A glutamate on one strand of the C2 domain of human WWC3 offers a binder two kinds of hydrogen bond, one through its backbone and one through its side chain. This domain is the target, and the starting antibody Fv makes both bonds with its third heavy-chain loop, CDR-H3.

Target sequence: SNGDPQIHVGLLRDSGSECLLVHVLQLKNPAGLAVKEDCKVHIRVYLPPLDSGTPNTYCSKALEFQVPLVFNEVFRIPVHSSALTLKSLQLYVCSVTPQLQEELLGIAQINLADYDSLSEMQLRWH

Starting antibody: VH: QVQLVQSGAEVKKPGASVKVSCKASGYTFTDANINWMRQAPGQGLEWMGWINPESGETTYADKFQGRVTFTLDTSISTAYMELSRLRSDDTAVYYCARAVISRTGFIQALPIWGQGTLVTVSS VL: DVVMTQSPLSLPVTLGQPASISCRSSQSLLENVSANDVHWYLQKPGQSPQLLIYLTDSRASGVPDRFSGSGSGTDFTLKISRVEAEDVGVYYCMQYLNDRATFGQGTKLEIK

Backbone model:
């Protein structure tokens, strides 16, 4: 409760199937987000390619702003284990207006060389 | 007034090509992907692919790979779909649709659709 | 490739009664615990499709609250709490996954 928004994420490599499981649990201290009235919040999970490949993106449900803001969603991202340690996972925190316009609120980034099975991460703002 | 206005109906012979236009207005053309779908008479919707007007990147459904090309003219906010080597079973209404507006997001819901373009392929 | 299977394909309903349409993603061998890029459309006779529900359970602007969506994993449902005459048409689910969209076959809702 230091006031900065944080995103709580669990990471698990499934050694048998060449994938990364990403558990998006919640946004902590979301009051620091500038969420406009009547907008919902959703998370986009993105694993950028190392070269000019097709992006892999995954979207959470859109939730009405509340404290705490709990998503509790798991995404399964296919990825070769040999490439995993060279990649960074990105989580975009976005608002969606009633007119279906999406605005970026913040980004969190995870270096996959240093991950363990459960992490809390500071949300970095641009 | 967000709108997608498509070109008029076309009648083509087998083996020909068709190019359908989709003119966008009421929003910044580069802010959202344009998707293409078709619907044969009495049948369901079939996704053909999308184009990103900012980057020019395209994705085509496997069924259409090699026969369909998406292009753009950003100076007039227009997307195009060209389908070549037409067959009679390509007779359908072709639709363009715009995804959710986002410079950085990828919600691929399609809130805005064109009116559709009937393409008839007959000998 | 993902296949979206809708059920039922034909849905006769009495006015004022509820209706339920299901959609299942073929992604069964991968544990897909969340695939929320599922959207629902209504195509009324002679019209272009219109968006009803986005991201599984969010109603698009102007869509009456008698429409609701739900789902998890590979199973998704559209419900209409009280069917009205203007609800006639063909309902489609669509899943966006792996940079590709796939429509279900459609469910034709009719007043019986």
């Amino acid at each position: 409760s230091n006031g900065d928004p944080q995103i709580h994420v669990g990471l698990l490599r499934d050694s048998g199937s060449e994938c990364l499981l990403v558990h998006v649990l919640q946004l902590k201290n979301p009051a620091g987000l500038a969420v406009k009235e009547d907008c919902k919040v959703h998370i986009r999970v993105y694993l950028p390619p190392l070269d000019s490949g097709t992006p892999n993106t995954y979207c959470s449900k859109a939730l009405e702003f509340q404290v705490p803001l709990v998503f509790n969603e798991v995404f399964r991202i296919p990825v070769h284990s040999s490439a995993l340690t060279l990649k960074s996972l990105q989580l975009y925190v976005c608002s969606v207006t009633p007119q279906l316009q999406e605005e970026l609120l913040g980004i969190a980034q995870i270096n996959l060389a240093d991950y363990d099975s459960l992490s809390e991460m500071q949300l970095r703002w641009h | 007034q967000v709108q997608l206005v498509q070109s008029g109906a076309e009648v083509k012979k087998p083996g020909a090509s068709v190019k359908v236009s989709c003119k966008a207005s009421g929003y910044t053309f580069t802010d959202a992907n344009i998707n293409w779908m078709r619907q044969a008479p009495g049948q369901g919707l079939e996704w053909m692919g999308w184009i990103n007007p900012e980057s020019g990147e395209t994705t085509y459904a496997d069924k259409f790979q090699g026969r369909v090309t998406f292009t753009l003219d950003t100076s007039i906010s227009t997307a195009y779909m060209e389908l070549s080597r037409l067959r009679s079973d390509d007779t359908a209404v072709y639709y363009c649709a715009r995804a959710v507006i986002s410079r950085t997001g990828f919600i691929q819901a399609l809130p805005i659709w064109g009116q559709g373009t009937l393409v008839t392929v007959s000998s | 490739d993902v296949v979206m299977t809708q059920s039922p394909l034909s849905l006769p309903v009495t006015l004022g009664q509820p209706a339920s349409i299901s959609c299942r993603s073929s992604q069964s061998l991968l544990e897909n615990v969340s695939a929320n890029d599922v959207h629902w459309y209504l195509q009324k006779p002679g019209q272009s499709p219109q968006l009803l529900i986005y991201l599984t359970d969010s109603r698009a602007s102007g869509v009456p609250d008698r429409f609701s969506g739900s789902g998890s994993g590979t199973d998704f449902t559209l419900k209409i709490s009280r069917v009205e005459a203007e609800d006639v048409g063909v309902y489609y689910c669509m899943q966006y996954l792996n940079d590709r969209a796939t429509f279900g076959q459609g469910t034709k809702l009719e007043i019986k």

All structures and binding outcomes here are computational estimates, and none has been measured. Residues are numbered sequentially along each chain, not by an antibody convention. Each design is compared with the parent sequence, the best one up to that point.

## Design 1: Position 111

Versus the parent sequence, heavy-chain P111V is predicted to be about as good a binder. Proline and valine at this CDR-H3 position both rest against target Leu100, suggesting that either small nonpolar side chain can cover it. The parent is retained.

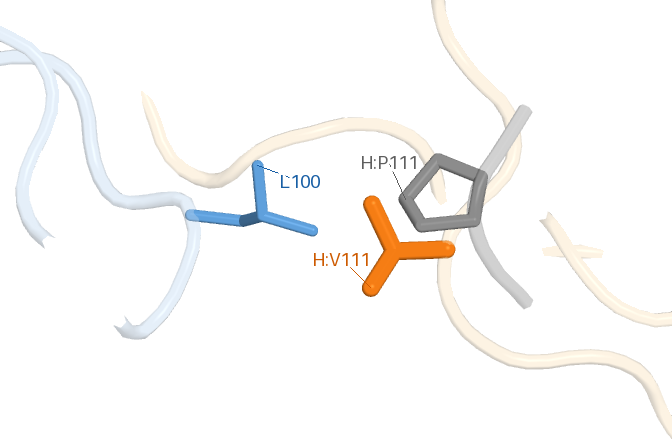
Heavy-chain P111V beside target Leu100, with the old side chain gray, the new one orange and the target blue. Dashes in these pictures mark polar contacts in a single prediction; the text counts only contacts that most of the models share.

## Design 2: An added hydroxyl

As a variant of the parent, light-chain A35S is modelled as a similarly effective binder. Unlike alanine, this CDR-L1 serine touches target Tyr58 and hydrogen-bonds to the Cys59 backbone. Neighboring light-chain Ser34 loses its bonds to target Glu73 and Val74, however, which may cancel the gain. The edit is dropped.

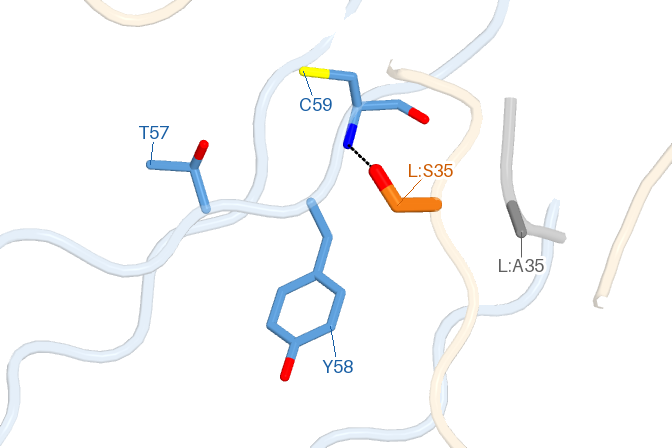
Light-chain A35S with target Thr57, Tyr58 and Cys59.

## Design 3: Both third loops

The predicted effect of heavy-chain I107L+P111V with light-chain D99G is improved target engagement. Heavy-chain residue 107 shifts from target His42 and Glu102 to Val96, plausibly a better partner for a hydrocarbon side chain, while heavy-chain Val111 still covers target Leu100. The CDR-L3 glycine gives up faint contacts with target Thr54 and Pro55. P111V changes little alone, and the other edits are not separated. All three are carried forward.

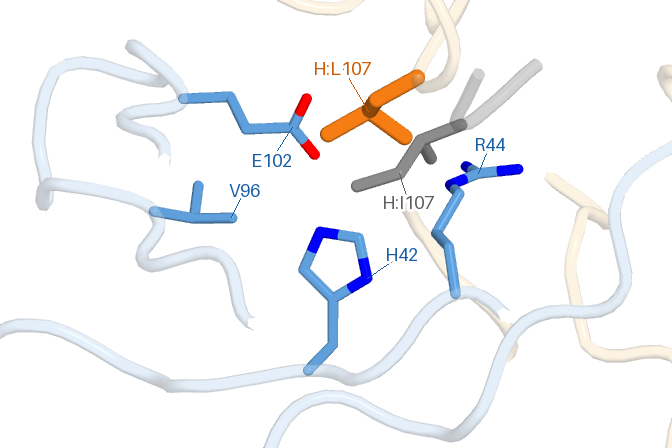
Heavy-chain I107L with target His42, Arg44, Val96 and Glu102.

## Design 4: An isoleucine and two serines

Heavy-chain I101V+S102N with light-chain S34L severely hurts computed binding. In the parent, heavy-chain Ile101 and Ser102 make the backbone and side-chain bonds to target Glu102, and light-chain Ser34 grazes target Cys59. The variant cannot be placed reliably on the target, so its contacts cannot identify the cause. It is discarded.

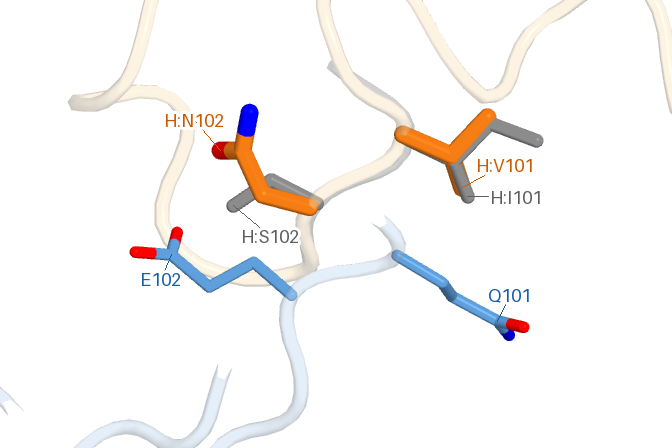
Heavy-chain I101V+S102N with target Gln101 and Glu102.

## Design 5: Positions 33 and 34

With light-chain V33D+S34G, the modelled association deteriorates. The valine has no stable target contact, whereas the aspartate lies near target Glu73, where like charges probably repel. The glycine only brushes the surface, and light-chain Asn36 loses its hydrogen bond to that same glutamate. Neither edit is kept.

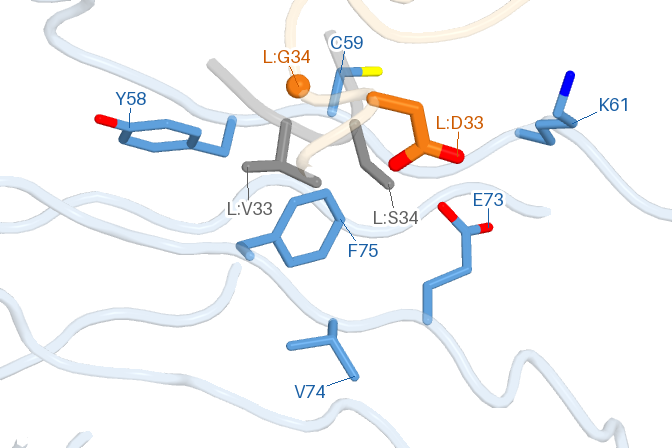
Light-chain V33D+S34G near target Tyr58, Glu73 and Phe75, with the old binder laid onto the new pose.

## Design 6: A charge in CDR-L2

Light-chain L55D is expected to strongly disfavor complex formation. The leucine lies against target His42, and the aspartate exchanges that contact for a salt bridge with target Arg44. Stripping water from a carboxylate is costly, and the new ion pair may repay neither that cost nor the lost packing. Leucine stays.

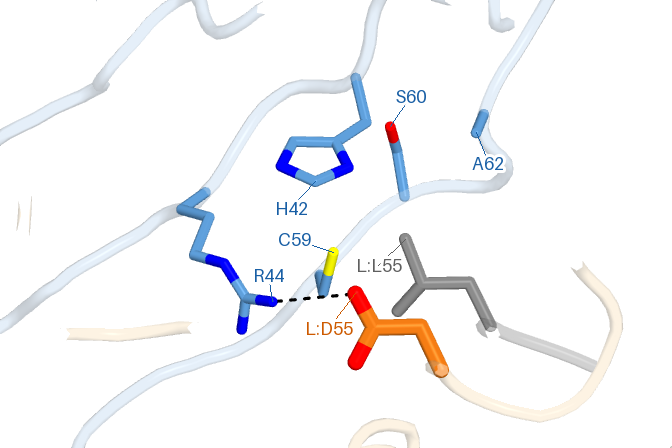
Light-chain L55D with target His42, Arg44 and Cys59.

## Design 7: Positions 30 and 32

Versus the parent sequence, light-chain L30E+N32S is predicted to bind about equally well. Like the leucine before it, the glutamate only skims target Arg76 and forms no salt bridge. The serine loses the asparagine's contact with target Tyr58, perhaps offset by a bond from light-chain Ser34 to target Glu73. The parent stands.

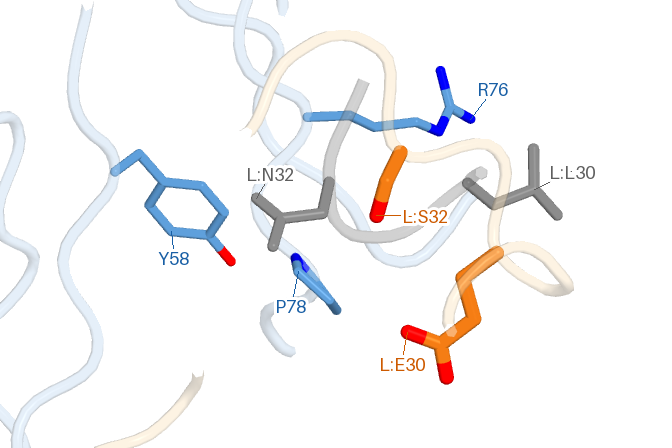
Light-chain L30E+N32S with target Tyr58, Arg76 and Pro78.

## Design 8: One larger, one smaller

Heavy-chain A109V with light-chain S34G gives a slightly weaker binder in the prediction. Heavy-chain residue 109 has no lasting target contact in either form, and light-chain residue 34 makes only glancing ones. Glycine may loosen CDR-L1, where Asn36 loses its packing against target Cys59. The pair is set aside.

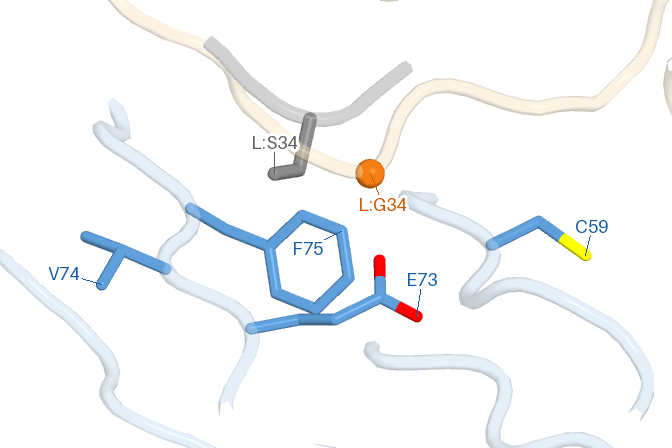
Light-chain S34G with target Cys59, Glu73, Val74 and Phe75.

## Design 9: Two hydroxyls in CDR-H3

The computed effect of heavy-chain S102N+T104S is reduced target engagement. Heavy-chain Ser102 hydrogen-bonds to target Glu102, which the asparagine scarcely touches. The new serine at 104 preserves threonine's bond to that glutamate but loses contact with target Leu104. A short hydroxyl probably suits heavy-chain position 102, although either edit could contribute. Both are dropped.

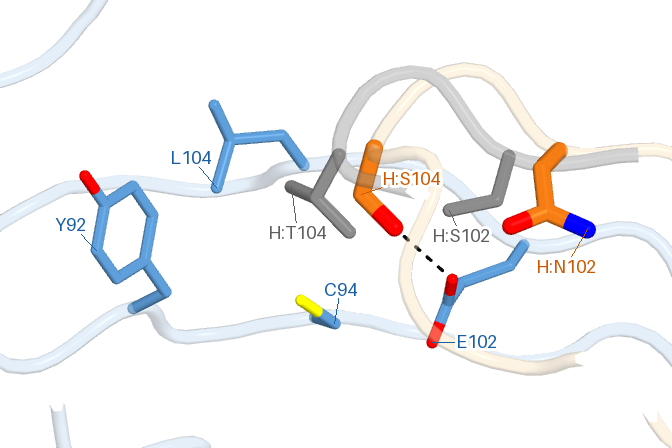
Heavy-chain S102N+T104S with target Tyr92, Glu102 and Leu104.

## Design 10: A tryptophan and an amide

Heavy-chain T104W with light-chain E31Q neither helps nor hurts predicted binding appreciably. Tryptophan keeps the contact with target Leu104 but loses threonine's bond to target Glu102. New backbone bonds to that glutamate from heavy-chain Phe106 and Leu107 may compensate. Light-chain residue 31 remains at the fringe, near target Arg76 and Pro78. The parent is unchanged.

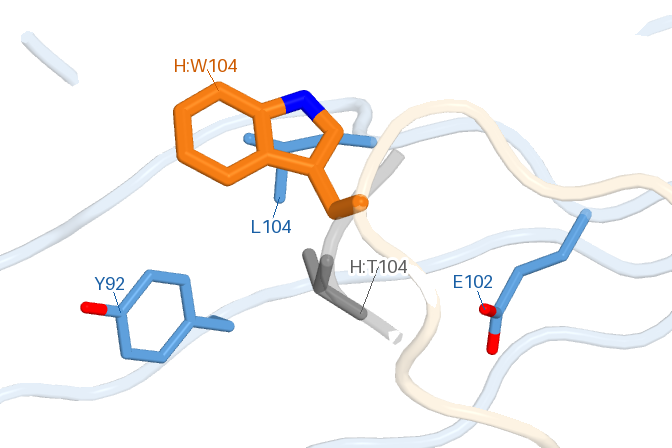
Heavy-chain T104W with target Tyr92, Glu102 and Leu104.

## Design 11: Moving a negative charge

With light-chain L30E+D37T, the modelled association deteriorates sharply, and no dependable arrangement of the complex emerges. In the parent, light-chain Asp37 forms a salt bridge with target Arg44, which neutral threonine cannot make. Because L30E is tolerated in design 7, D37T is the likelier cause. Neither is kept.

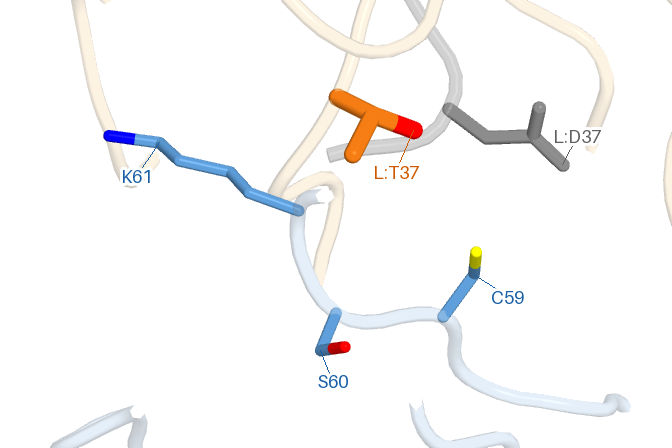
Light-chain D37T near target Cys59, Ser60 and Lys61, with the old binder superimposed on the new pose.

## Design 12: Exchanging valine and alanine

Heavy-chain V100A+A109V is expected to favor complex formation. Heavy-chain residue 100 moves from target Gln101 to Leu100, which the previously uninvolved residue 109 now lightly touches. Heavy-chain Arg103 also gains a backbone bond with target Glu102. Redistributing bulk may seat CDR-H3 better around the target leucine, though neither edit is tested alone. Both enter the parent sequence.

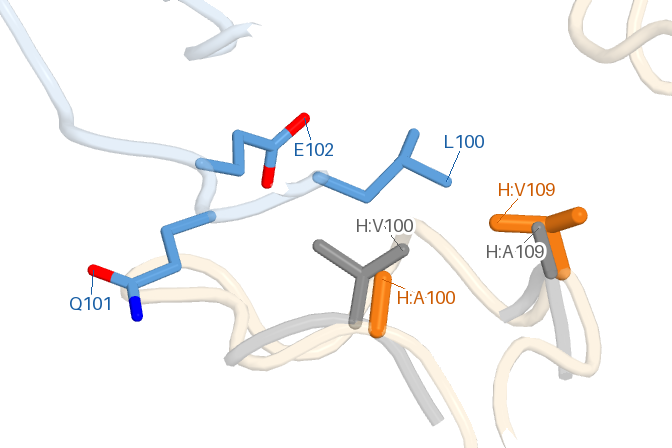
Heavy-chain V100A+A109V with target Leu100, Gln101 and Glu102.

## Design 13: Position 35 revisited

Versus the new parent, light-chain A35S is predicted to be an equally good binder. Serine again adds contacts with target Tyr58 and the Cys59 backbone, while light-chain Val33 and Ser34 lose theirs with target Arg76 and Phe75. The loop seems to trade one set of contacts for another, and alanine stays.

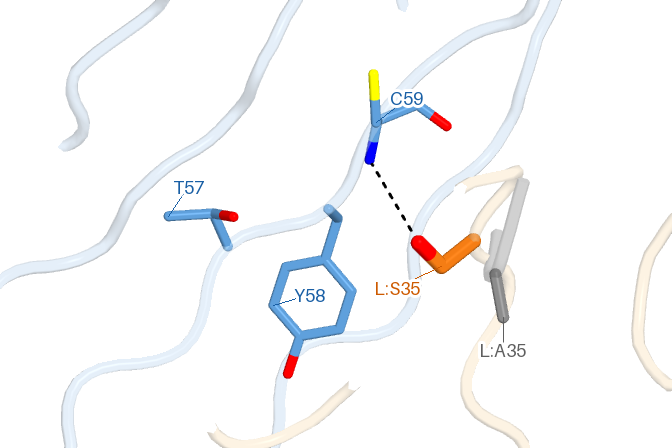
Light-chain A35S beside target Thr57, Tyr58 and Cys59.

## Design 14: Position 56

As a variant of the parent, light-chain T56A is modelled as a stronger binder. Both threonine and alanine lie against target Lys61, so the direct contact does not explain the gain. A smaller side chain may let the interface settle, consistent with new contacts from heavy-chain Ile101 to target Gln101 and from light-chain Glu31 to target Pro78. The edit is carried forward.

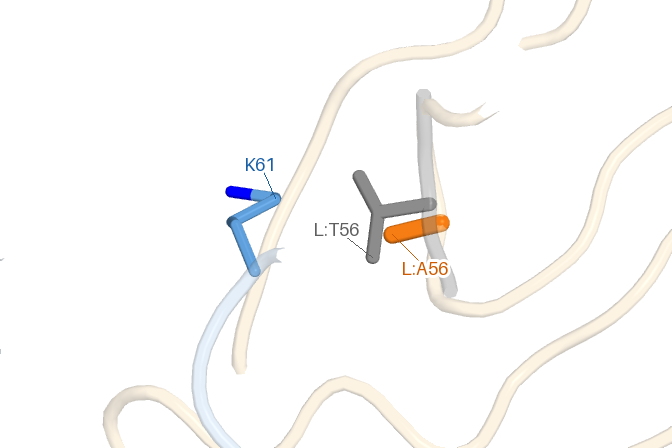
Light-chain T56A with target Lys61.

## Design 15: Positions 34 and 37

The predicted effect of light-chain S34G+D37T is greatly reduced target engagement. Glycine loses serine's bond to the target Val74 backbone and its contact with Phe75. Threonine touches target Cys59 but gives up the salt bridge to Arg44. Together with design 11, this suggests that the ion pair matters. The design is discarded.

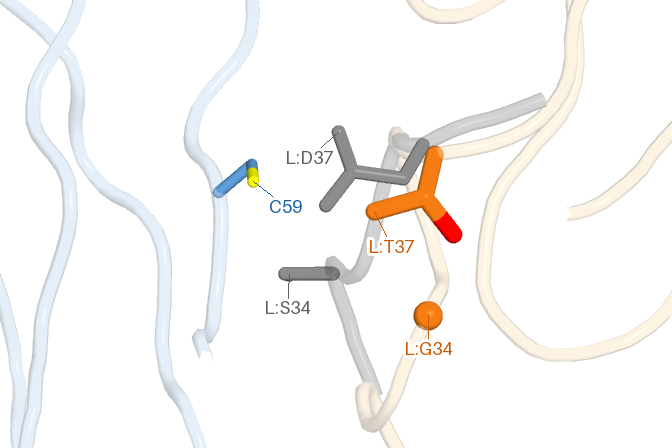
Light-chain S34G+D37T near target Cys59, with the old binder overlaid on the new pose.

## Design 16: The glycine alone

Light-chain S34G by itself hurts computed binding. A backbone bond to target Cys59 replaces the contacts with Val74 and Phe75, apparently a poor exchange. The loss is smaller than in design 15, which implicates D37T in the additional damage there. Serine is retained.

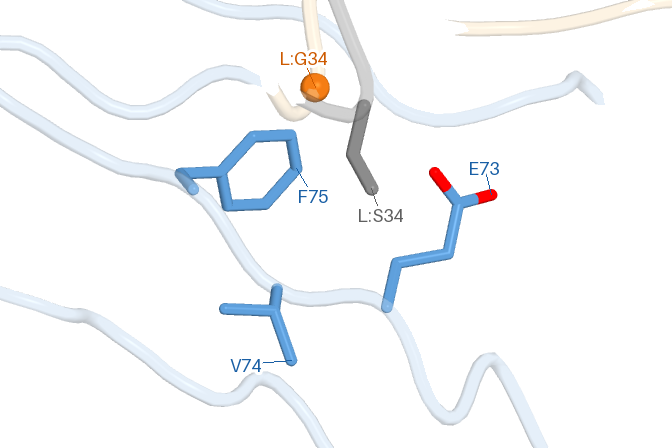
Light-chain S34G with target Glu73, Val74 and Phe75.

## Design 17: The glycine in company

With heavy-chain I101V and light-chain S34G+G99D, the modelled association seems to hold. Valine preserves isoleucine's contacts with target Gln101 and Glu102, and the restored aspartate grazes target Thr54 and Pro55. The new glycine bonds to the backbones of target Thr57 and Cys59, while light-chain Asn32 picks up target Phe75 and Arg76. This rearrangement may offset the missing serine. The parent stands.

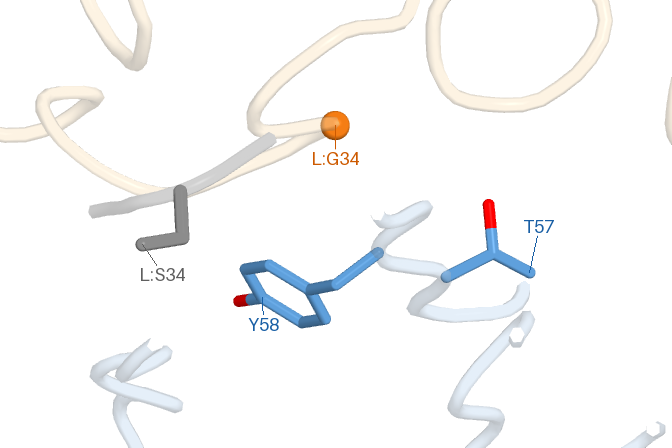
Light-chain S34G near target Thr57 and Tyr58, with the old binder laid onto the new pose.

## Design 18: Positions 54 and 55

Light-chain Y54F+L55M is expected to disfavor complex formation. The framework phenylalanine keeps tyrosine's contact with target Leu100 and adds Val96, while methionine keeps target His42 and exchanges Cys59 for Ala62. These contacts do not clearly explain the loss, though the missing hydroxyl or methionine's flexibility could contribute. Neither edit is kept.

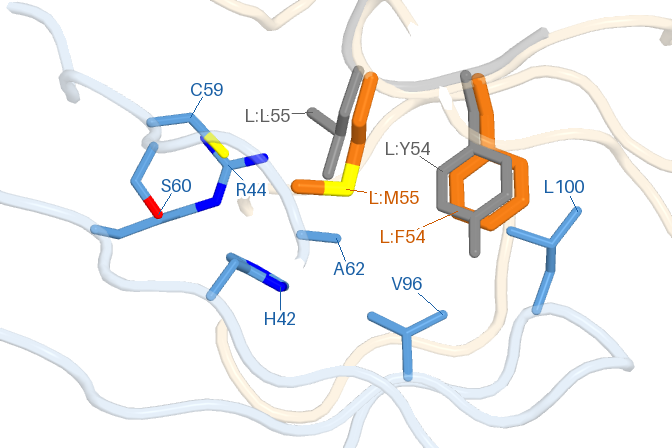
Light-chain Y54F+L55M with target His42, Cys59, Ala62, Val96 and Leu100.

## What the target asks of a binder

The best overall is design 14, which carries heavy-chain V100A+I107L+A109V+P111V and light-chain T56A+D99G. It is predicted to bind far better than the starting antibody, with a confidently modelled interface.

Final sequence: VH: QVQLVQSGAEVKKPGASVKVSCKASGYTFTDANINWMRQAPGQGLEWMGWINPESGETTYADKFQGRVTFTLDTSISTAYMELSRLRSDDTAVYYCARAAISRTGFLQVLVIWGQGTLVTVSS VL: DVVMTQSPLSLPVTLGQPASISCRSSQSLLENVSANDVHWYLQKPGQSPQLLIYLADSRASGVPDRFSGSGSGTDFTLKISRVEAEDVGVYYCMQYLNGRATFGQGTKLEIK

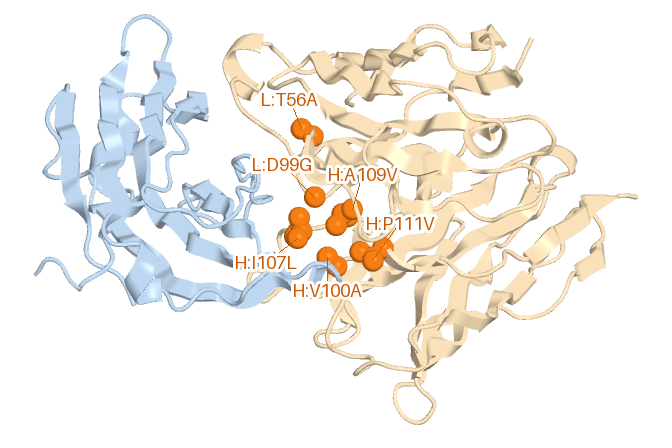
The final complex, with the target pale blue, the binder pale orange and side chains that differ from the start as orange spheres.

On the heavy chain, the predictions favor a CDR-H3 that surrounds target Glu102 with hydrogen bonds, from the backbone at positions 101 and 103 and from hydroxyls at 102 and 104, although 104 also tolerates tryptophan. Small nonpolar residues at heavy-chain 100 and 111 cover target Leu100, and heavy-chain Phe106 lays its ring against target Arg44, Tyr46 and Tyr92.

On the light chain, they favor aspartate at 37 opposite target Arg44, leucine at 55 against target His42, and alanine at 56 beside target Lys61. Light-chain Ser34 and Asn36 supply short polar groups for the target backbone and Glu73, and light-chain Tyr54 helps cover target Leu100.

The predictions argue most strongly against removing the charge at light-chain 37 or placing an aspartate at light-chain 55. Glycine at light-chain 34 is usually costly, and designs with an acid near target Glu73 or asparagine at heavy-chain 102 also fare worse, though those two edits appear only in combinations. An added hydrogen bond or salt bridge must be weighed against the contacts it displaces.